# A Nanobody Against the Strand and Helix Face of a Putative Acyltransferase

The target is a putative acyltransferase, and the sequence shown may be one domain of it. The binder, a nanobody, covers a surface made of two main parts: a strand near the target's N-terminus, with the loop that leads into it, and one side of a helix. The strand offers exposed backbone as well as side chains. The helix offers small and greasy side chains interspersed with lysines. A binder here must therefore satisfy backbone, hydrophobic surface and positive charge together.

Structures and outcomes alike were computed, the outcomes from interface scores; nothing was measured in the laboratory.

Target sequence: MSKEIYIRQYLQEDFERLCQIHDPARQEELDLANLSEAFIPLSIAADREGLFDYQILVAEMERFVVGFVAFTDDELAWLYVDREYSRYGIGTALVNVVLKLIDTNDRLEAKKSRESDSFWL

Starting nanobody: QVQLQESGGGLVQAGGSLRLSCAVSGIAVNLLNMYWYRQAPGKQRELVAIIGSQNWIFYADSAKGRFTISRDNTKNTVYLQMDNLKPEDTAVYYCNADYGTSSYWGQGTQVTVSS

Computed backbone of the complex, before any changes:
Amino acid sequence: MSKEIYIRQYLQEDFERLCQIHDPARQEELDLANLSEAFIPLSIAADREGLFDYQILVAEMERFVVGFVAFTDDELAWLYVDREYSRYGIGTALVNVVLKLIDTNDRLEAKKSRESDSFWL
Amino acid sequence: QVQLQESGGGLVQAGGSLRLSCAVSGIAVNLLNMYWYRQAPGKQRELVAIIGSQNWIFYADSAKGRFTISRDNTKNTVYLQMDNLKPEDTAVYYCNADYGTSSYWGQGTQVTVSS
């Protein structure tokens, strides 16, 4: 039986899991760019960068949060997928929902997206 | 050519249930991202639920916990099971599919929920 990806609105209890997804992925991005010392965990970055000013969707597999996206009507600002859950198309699924929720004339592009493993649009 | 045909709408009392069907022809339904929308008189069309070609699922807040989207590849059909219906669910329900750059729409099926 294939596993389903359920996408839903963010809930406050998800935040710790978002940190577990974000922090390893963000650290790896910075390490690869020789910017290891610039790392800020999501528990701090969320306030500084206004994460909760965005609309946030999470993706679940088997009731376990495995990815998230934060966006506005014209911007996709955060996009992270748990590195252990790559290759399920989670990032693509999140983006597809965002695009359908935005009913303006503008197409949302993933210009600010970050991904710890390679399966972005 | 891809064609979508909705069925299963009707009149139901509040608290009741209906199952909508979207029969797809011209392409295997598992290749499509499939959507249910609804539009009440005088309102904008709104997204209800999504089932993606790779089994990802989304529900709008109005549908969460009451509606279930599903796909039957052998019947080439997508379903929307609607439970605990409320008068505010009264609308024309449309199925919609994306394939490549093309978007396909059914004709709609009326759902009316009486109080």

Residues are numbered sequentially along each chain. In the starting model, most of the contact came from the nanobody's CDR2. Its Ile50 lay against the target's Val97 and Lys100, Trp56 covered Ile5, Ala93, Asn96 and Val97, and Phe58 met Ile7, Val97 and Leu101. The backbones of Asn55 and Ile57 hydrogen-bonded to the target strand. Tyr35 in CDR1 and Asp98 in CDR3 both reached Lys100, Asp98 through a salt bridge.

Each mutant below was built on the running best, which changed only when a mutant scored above it.

## The CDR2 strand and the Lys100 corner

The first mutant, Ile57Arg/Phe58Tyr/Asp98Glu, gave a predicted loss, and the starting design remained the running best. Ile57 had packed on the target's Tyr6, Phe58 had sat on Ile7, Val97 and Leu101, and Asp98 had paired with Lys100. No reliable placement was found for the mutant, so its new contacts are unknown. Arginine's charge may have suited the site beside Tyr6 less well than isoleucine's greasy side chain, but the three swaps were not separated.

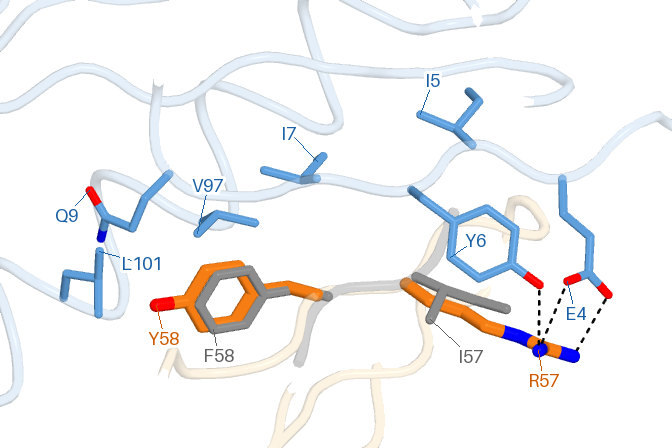
Close-up of Ile57Arg and Phe58Tyr, with the old side chains in gray, the new ones in orange and target residues including Ile5, Tyr6, Ile7, Val97 and Leu101 in blue. Only one of the repeated predictions is pictured each time, with dashes for its possible hydrogen bonds; only those that persist from model to model count as bonds in the text.

Next came Ile50Phe/Gln54Leu/Tyr59Leu, predicted to be severely damaging; the running best stood. Ile50 had filled the space by the target's Val97 and Lys100, Gln54 had made no steady contact, and Tyr59 had only grazed Ile7. The mutant's modelled pose was not dependable. Phenylalanine is larger than isoleucine and may have fitted poorly at position 50, though the other two swaps could have contributed.

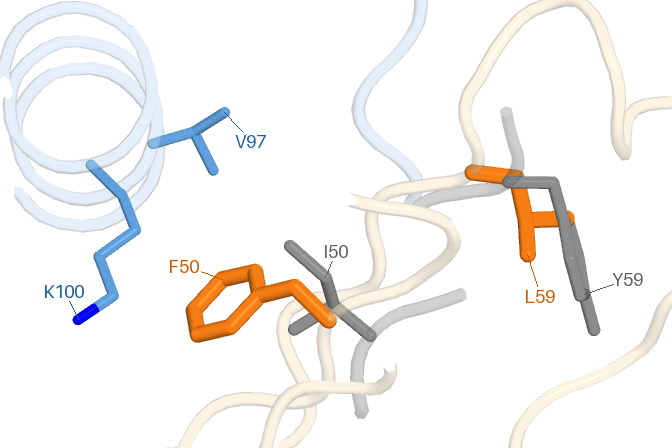
Close-up of Ile50Phe and Tyr59Leu beside the target's Val97 and Lys100.

With Ile50Val/Phe58Asn/Asn96Asp, the mutant scored below the running best, which was kept. Two of the swaps altered greasy contacts: Ile50 on the target's Val97 and Lys100, and Phe58 on Ile7, Val97 and Leu101. The third changed the binder's Asn96, which had made slight contact with Lys100. No trustworthy pose emerged. A plausible reason is that asparagine, small and polar, was a poor substitute for phenylalanine among hydrophobic neighbors, but the combination leaves this unproven.

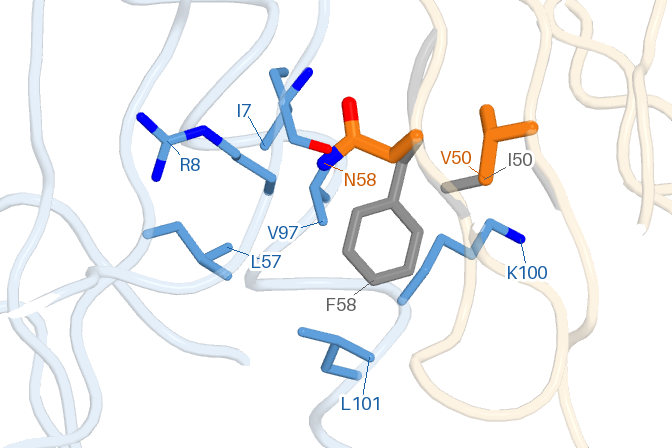
Close-up of Phe58Asn and Ile50Val, with the variant laid onto the earlier design's pose and target residues including Ile7, Val97, Lys100 and Leu101 drawn.

## CDR1 beside the helix

Asn33Leu, a single swap in CDR1, brought a large predicted loss and was not carried forward. The binder's Asn33 had touched the target's Asn96 only lightly, and the leucine could not be placed with confidence. Leucine cannot form side-chain hydrogen bonds, so it may have been a poor neighbor for the polar Asn96. So slight a contact, however, does not fully explain so large an effect.

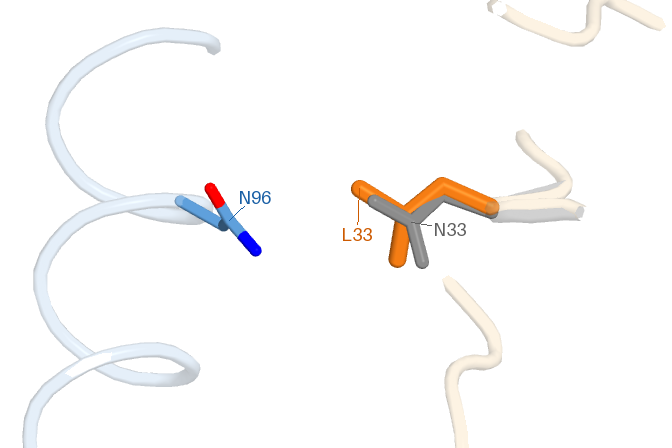
Close-up of Asn33Leu near the target's Asn96, with the variant laid onto the earlier design's pose.

## The CDR2 tip over the helix

Gln54Leu/Trp56Phe/Thr101Ile was predicted to strengthen binding and became the running best. Leu54 now rested on the target's Thr92, where Gln54 had made no steady contact. Phe56 kept all of Trp56's neighbors (Ile5, Ala93, Asn96 and Val97) and added Ile7. Position 101, in CDR3, had no steady contact with the target before or after. The added greasy contact in CDR2 may account for the gain, but the swaps were made together and cannot be credited separately.

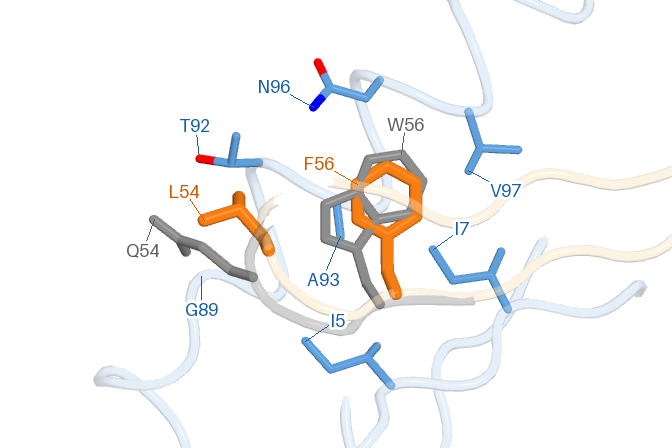
Close-up of Trp56Phe and Gln54Leu, with target residues including Ile5, Ile7, Thr92, Ala93, Asn96 and Val97.

## Ile50 against Val97 and Lys100

Ile50Gln, tested alone, was predicted to weaken binding greatly, so the running best kept its isoleucine. That side chain had packed on the target's Val97 and Lys100; the glutamine had no dependable modelled position. Glutamine is polar, and probably a weaker partner for the hydrophobic Val97. Here the loss belongs to one swap, which makes it clearer evidence than the earlier combinations that included position 50.

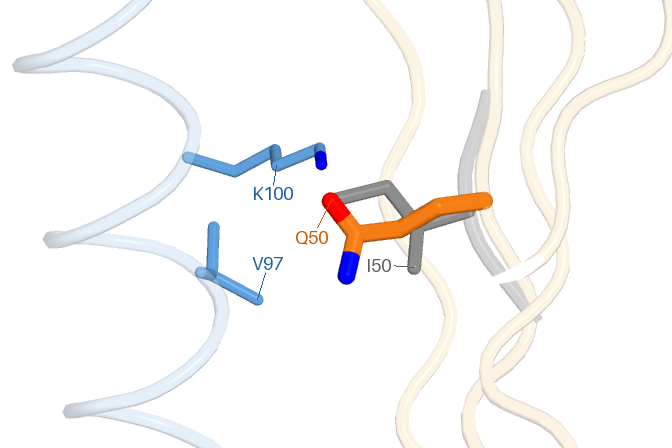
Close-up of Ile50Gln by the target's Val97 and Lys100, with the variant laid onto the earlier design's pose.

## Further along CDR2: Phe58 and Asn55

Phe58Tyr was predicted to be tolerated, scoring about level with the running best, which was nevertheless retained. Tyrosine kept phenylalanine's contacts with the target's Ile7, Val97 and Leu101. Elsewhere, the binder's Gln44 lost its contact with Leu108. Both side chains are aromatic and similar in size, which probably explains why so little changed.

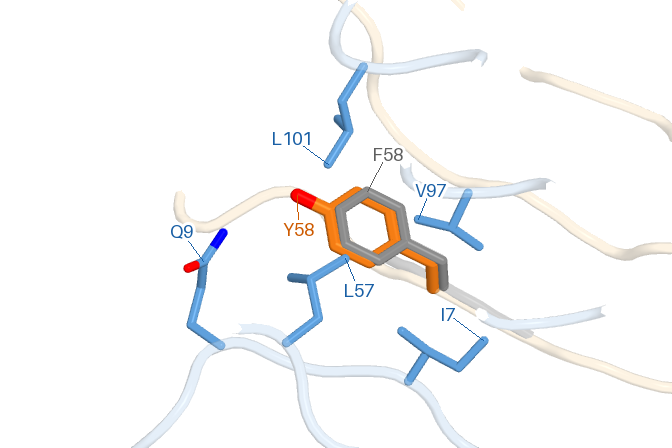
Close-up of Phe58Tyr among target residues including Ile7, Val97 and Leu101.

Ile50Phe/Asn55Gln followed, with a large predicted loss; the running best was unchanged. In that design, the side chain of Asn55 hydrogen-bonded to the backbone of the target's Lys3. Asn55 also had a hydrogen bond to Ser2, packed against Glu4 and paired backbone to backbone with Ile5. The mutant had no reliable pose. Both new side chains are longer or bulkier than the old ones and may have been hard to accommodate, but the pair does not show which mattered more.

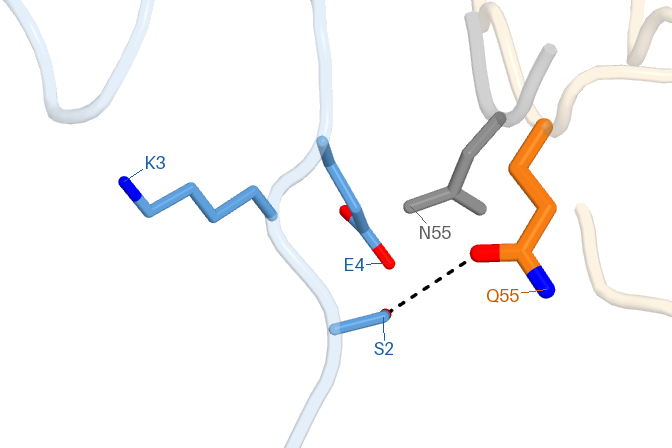
Close-up of Asn55Gln near the target's Ser2, Lys3 and Glu4.

## Across the binder face, from CDR1 to CDR3

Tyr35Asp/Ile50Asp/Phe56Ile scored far below the running best and was set aside. Tyr35 had packed on the target's Lys100, Ile50 on Val97 and Lys100, and Phe56 on Ile5, Ile7, Ala93, Asn96 and Val97. No convincing placement was obtained for the replacements. Negative charge might seem welcome near Lys100, but a short, charged aspartate was probably a poor match for Val97. The swaps remain entangled.

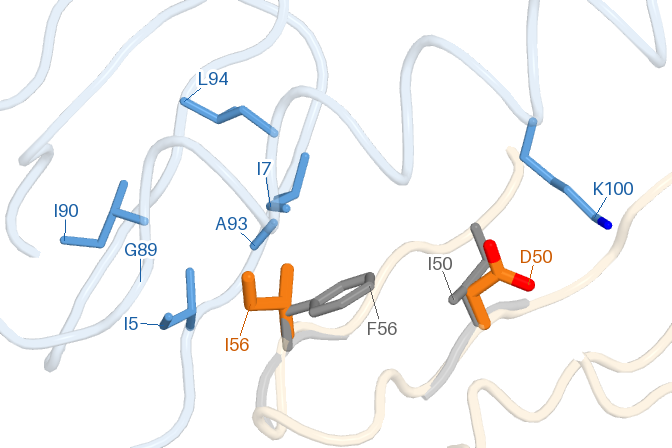
Close-up of Phe56Ile and Ile50Asp, with the variant laid onto the earlier design's pose and target residues including Ile5, Ile7, Ala93 and Lys100 drawn.

Phe56Leu, on its own, was predicted to be highly damaging, and Phe56 stayed in the running best. The phenylalanine had spanned the target's Ile5, Ile7, Ala93, Asn96 and Val97, whereas the leucine had no settled modelled position. Leucine is also hydrophobic, so a simple change in polarity cannot be the reason. The contacts leave the size of this loss unexplained.

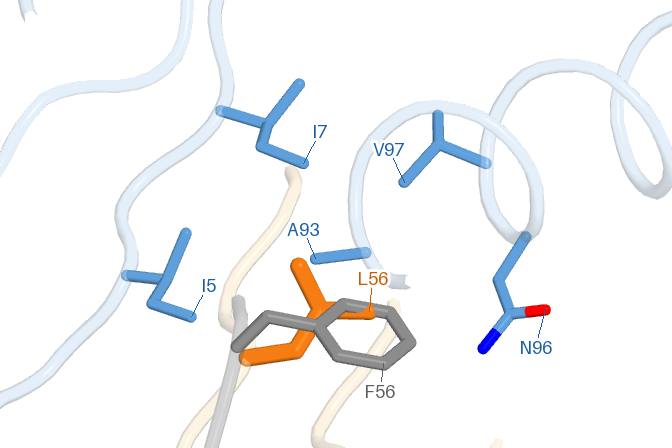
Close-up of Phe56Leu among the target's Ile5, Ile7, Ala93, Asn96 and Val97.

Phe56Ala/Ile57Val/Asn96Leu also produced a large predicted loss, leaving the running best in place. These swaps affected the broad contact made by Phe56, the packing of Ile57 on the target's Tyr6, and the light touch of the binder's Asn96 on Lys100. The model gave no secure pose. Replacing polar Asn96 with leucine may have suited the charged Lys100 poorly, but either of the other swaps could have been responsible.

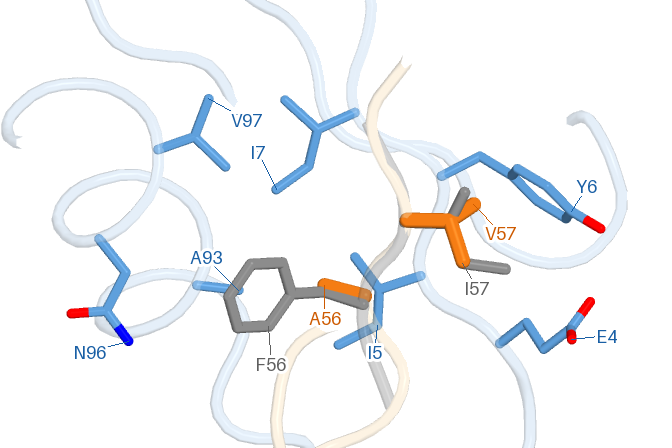
Close-up of Phe56Ala and Ile57Val, with the variant laid onto the earlier design's pose and target residues including Ile5, Tyr6, Ile7, Ala93 and Val97 drawn.

## Asn55 and the target's N-terminal loop

Asn55Tyr was predicted to weaken binding greatly and was not adopted. Tyrosine kept the backbone pairing with the target's Ile5 and packed on Met1. It lost the hydrogen bonds to Ser2 and to the backbone of Lys3, along with the contact with Glu4. The compact, polar asparagine probably suited this loop better than a bulky aromatic ring.

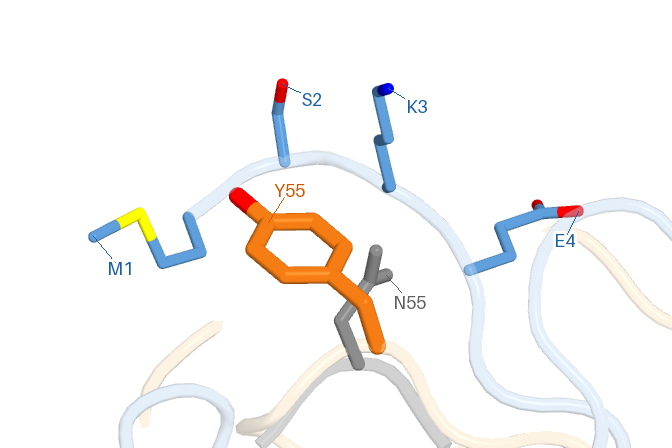
Close-up of Asn55Tyr beside the target's Met1, Ser2, Lys3 and Glu4.

## Positions 56 and 57, between strand and helix

Phe56Trp/Ile57Arg was predicted to be severely damaging, and the running best held. Phe56 had covered the target's Ile5, Ile7, Ala93, Asn96 and Val97, while Ile57 had packed on Tyr6. The mutant's pose was uncertain. Tryptophan had occupied position 56 in the starting design, so the charged arginine in place of a greasy side chain is a reasonable suspect, but the pair does not isolate it.

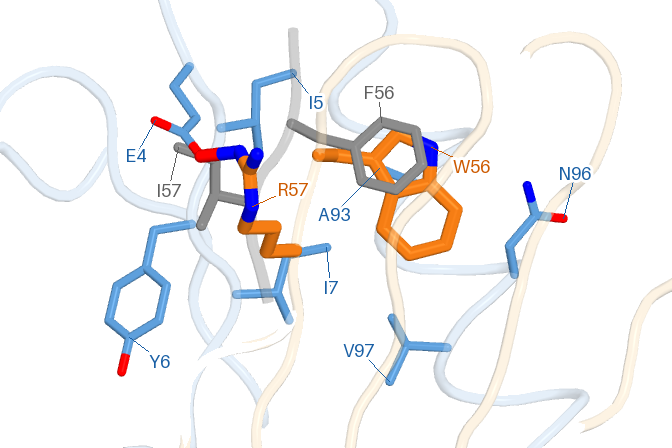
Close-up of Phe56Trp and Ile57Arg with target residues including Ile5, Tyr6, Ile7, Ala93 and Val97.

Phe56Lys caused another large predicted loss, so phenylalanine was retained. The lysine came close to the target's Lys112, the earlier contacts with the strand and helix disappeared, and the nanobody adopted a different pose. Repulsion between the two positive charges is a likely contributor.

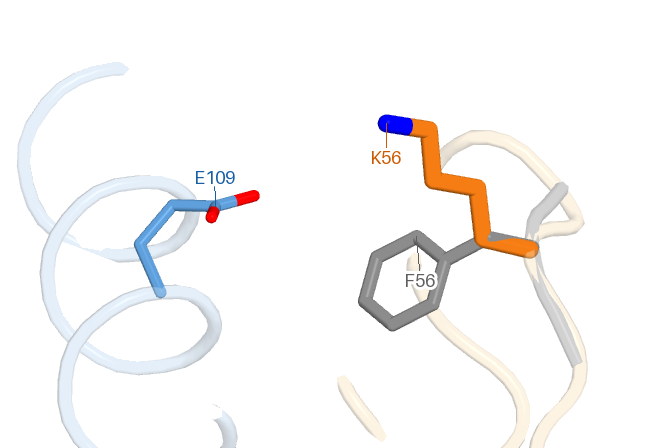
Close-up of Phe56Lys near the target's Glu109, with the old binder laid onto the new pose.

Phe56Glu was predicted to be advantageous and became the running best. The glutamate touched only the target's Ile7 and Ala93, giving up Ile5, Asn96 and Val97. Elsewhere, the binder's Tyr37 gained a hydrogen bond to Thr104, and Leu54 gained contact with Ala93. A negative charge may suit this lysine-bearing surface, but no salt bridge from Glu56 was modelled, so that reading is tentative.

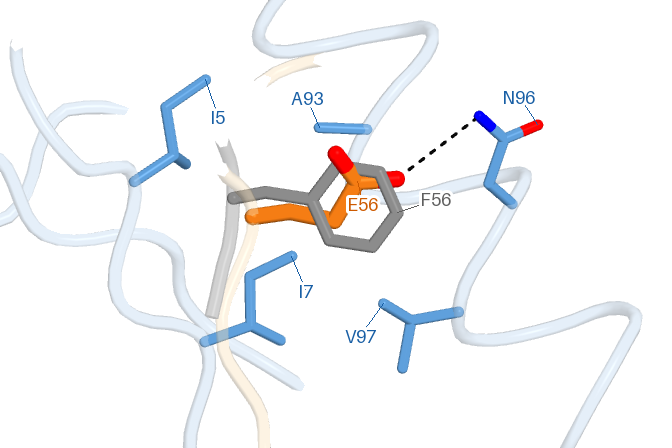
Close-up of Phe56Glu with the target's Ile5, Ile7, Ala93, Asn96 and Val97.

Ile57Leu/Ile101Thr gave a further predicted gain and replaced the running best. Leu57 kept the same contacts as Ile57: packing on the target's Glu4 and Tyr6, and backbone hydrogen bonds with Ile5 and Ile7. Thr101, a return to the starting residue, had no steady contact, just like the isoleucine it replaced. The listed contacts therefore do not explain the gain, and the two swaps were not separated.

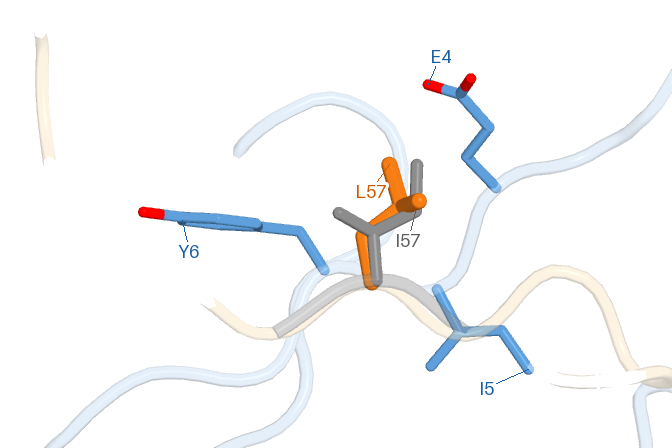
Close-up of Ile57Leu beside the target's Glu4, Ile5 and Tyr6.

## The final design and what this surface favors

That last mutant was the overall best, with a large predicted gain over the starting design. It differs from the start by Gln54Leu, Trp56Glu and Ile57Leu.

Final nanobody: QVQLQESGGGLVQAGGSLRLSCAVSGIAVNLLNMYWYRQAPGKQRELVAIIGSLNELFYADSAKGRFTISRDNTKNTVYLQMDNLKPEDTAVYYCNADYGTSSYWGQGTQVTVSS

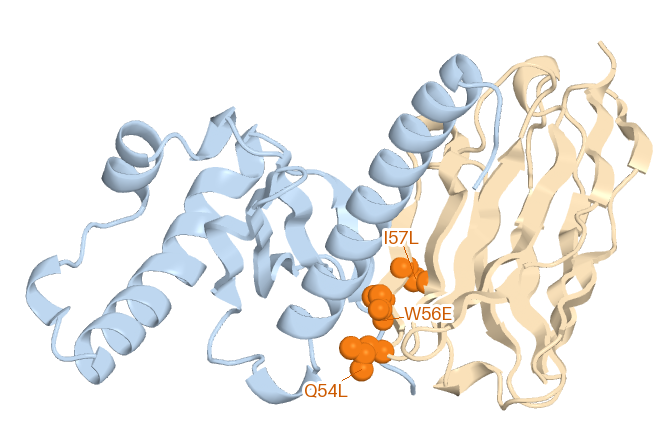
The whole final complex, with the target in pale blue, the binder in pale orange and the side chains that differ from the start as orange spheres.

The predictions favor a binder whose CDR2 backbone pairs with the target strand at Ile5 and Ile7 while its side chains reach the helix. Position 50 favors isoleucine against Val97: glutamine alone was costly, and valine, phenylalanine and aspartate appeared only in losing combinations. Position 58 favors an aromatic side chain, with phenylalanine and tyrosine nearly equivalent by Ile7, Val97 and Leu101.

At position 55, the predictions favor asparagine and warn against tyrosine; glutamine is doubtful, having been tested only alongside another swap. Position 57 favors an aliphatic side chain near Tyr6. Leucine arrived with a gain, while arginine appeared only in losing combinations. Leucine at position 54 is promising for contact with Thr92 and Ala93, but its own effect was never isolated.

Position 56 needs the most care. Glutamate improved on phenylalanine, whereas leucine and lysine were each strongly unfavorable, so neither greasiness nor contact count is a sufficient guide. Near Lys100, the final model keeps Tyr35, a hydrogen bond from Asn96 and a salt bridge from Asp98; changes to these three were tested only in combinations, all of them losing. Asn33 is also best left alone, even though its contact looked minor. Overall, the predictions advise against adding positive charge near the target's lysines or placing polar side chains against Val97.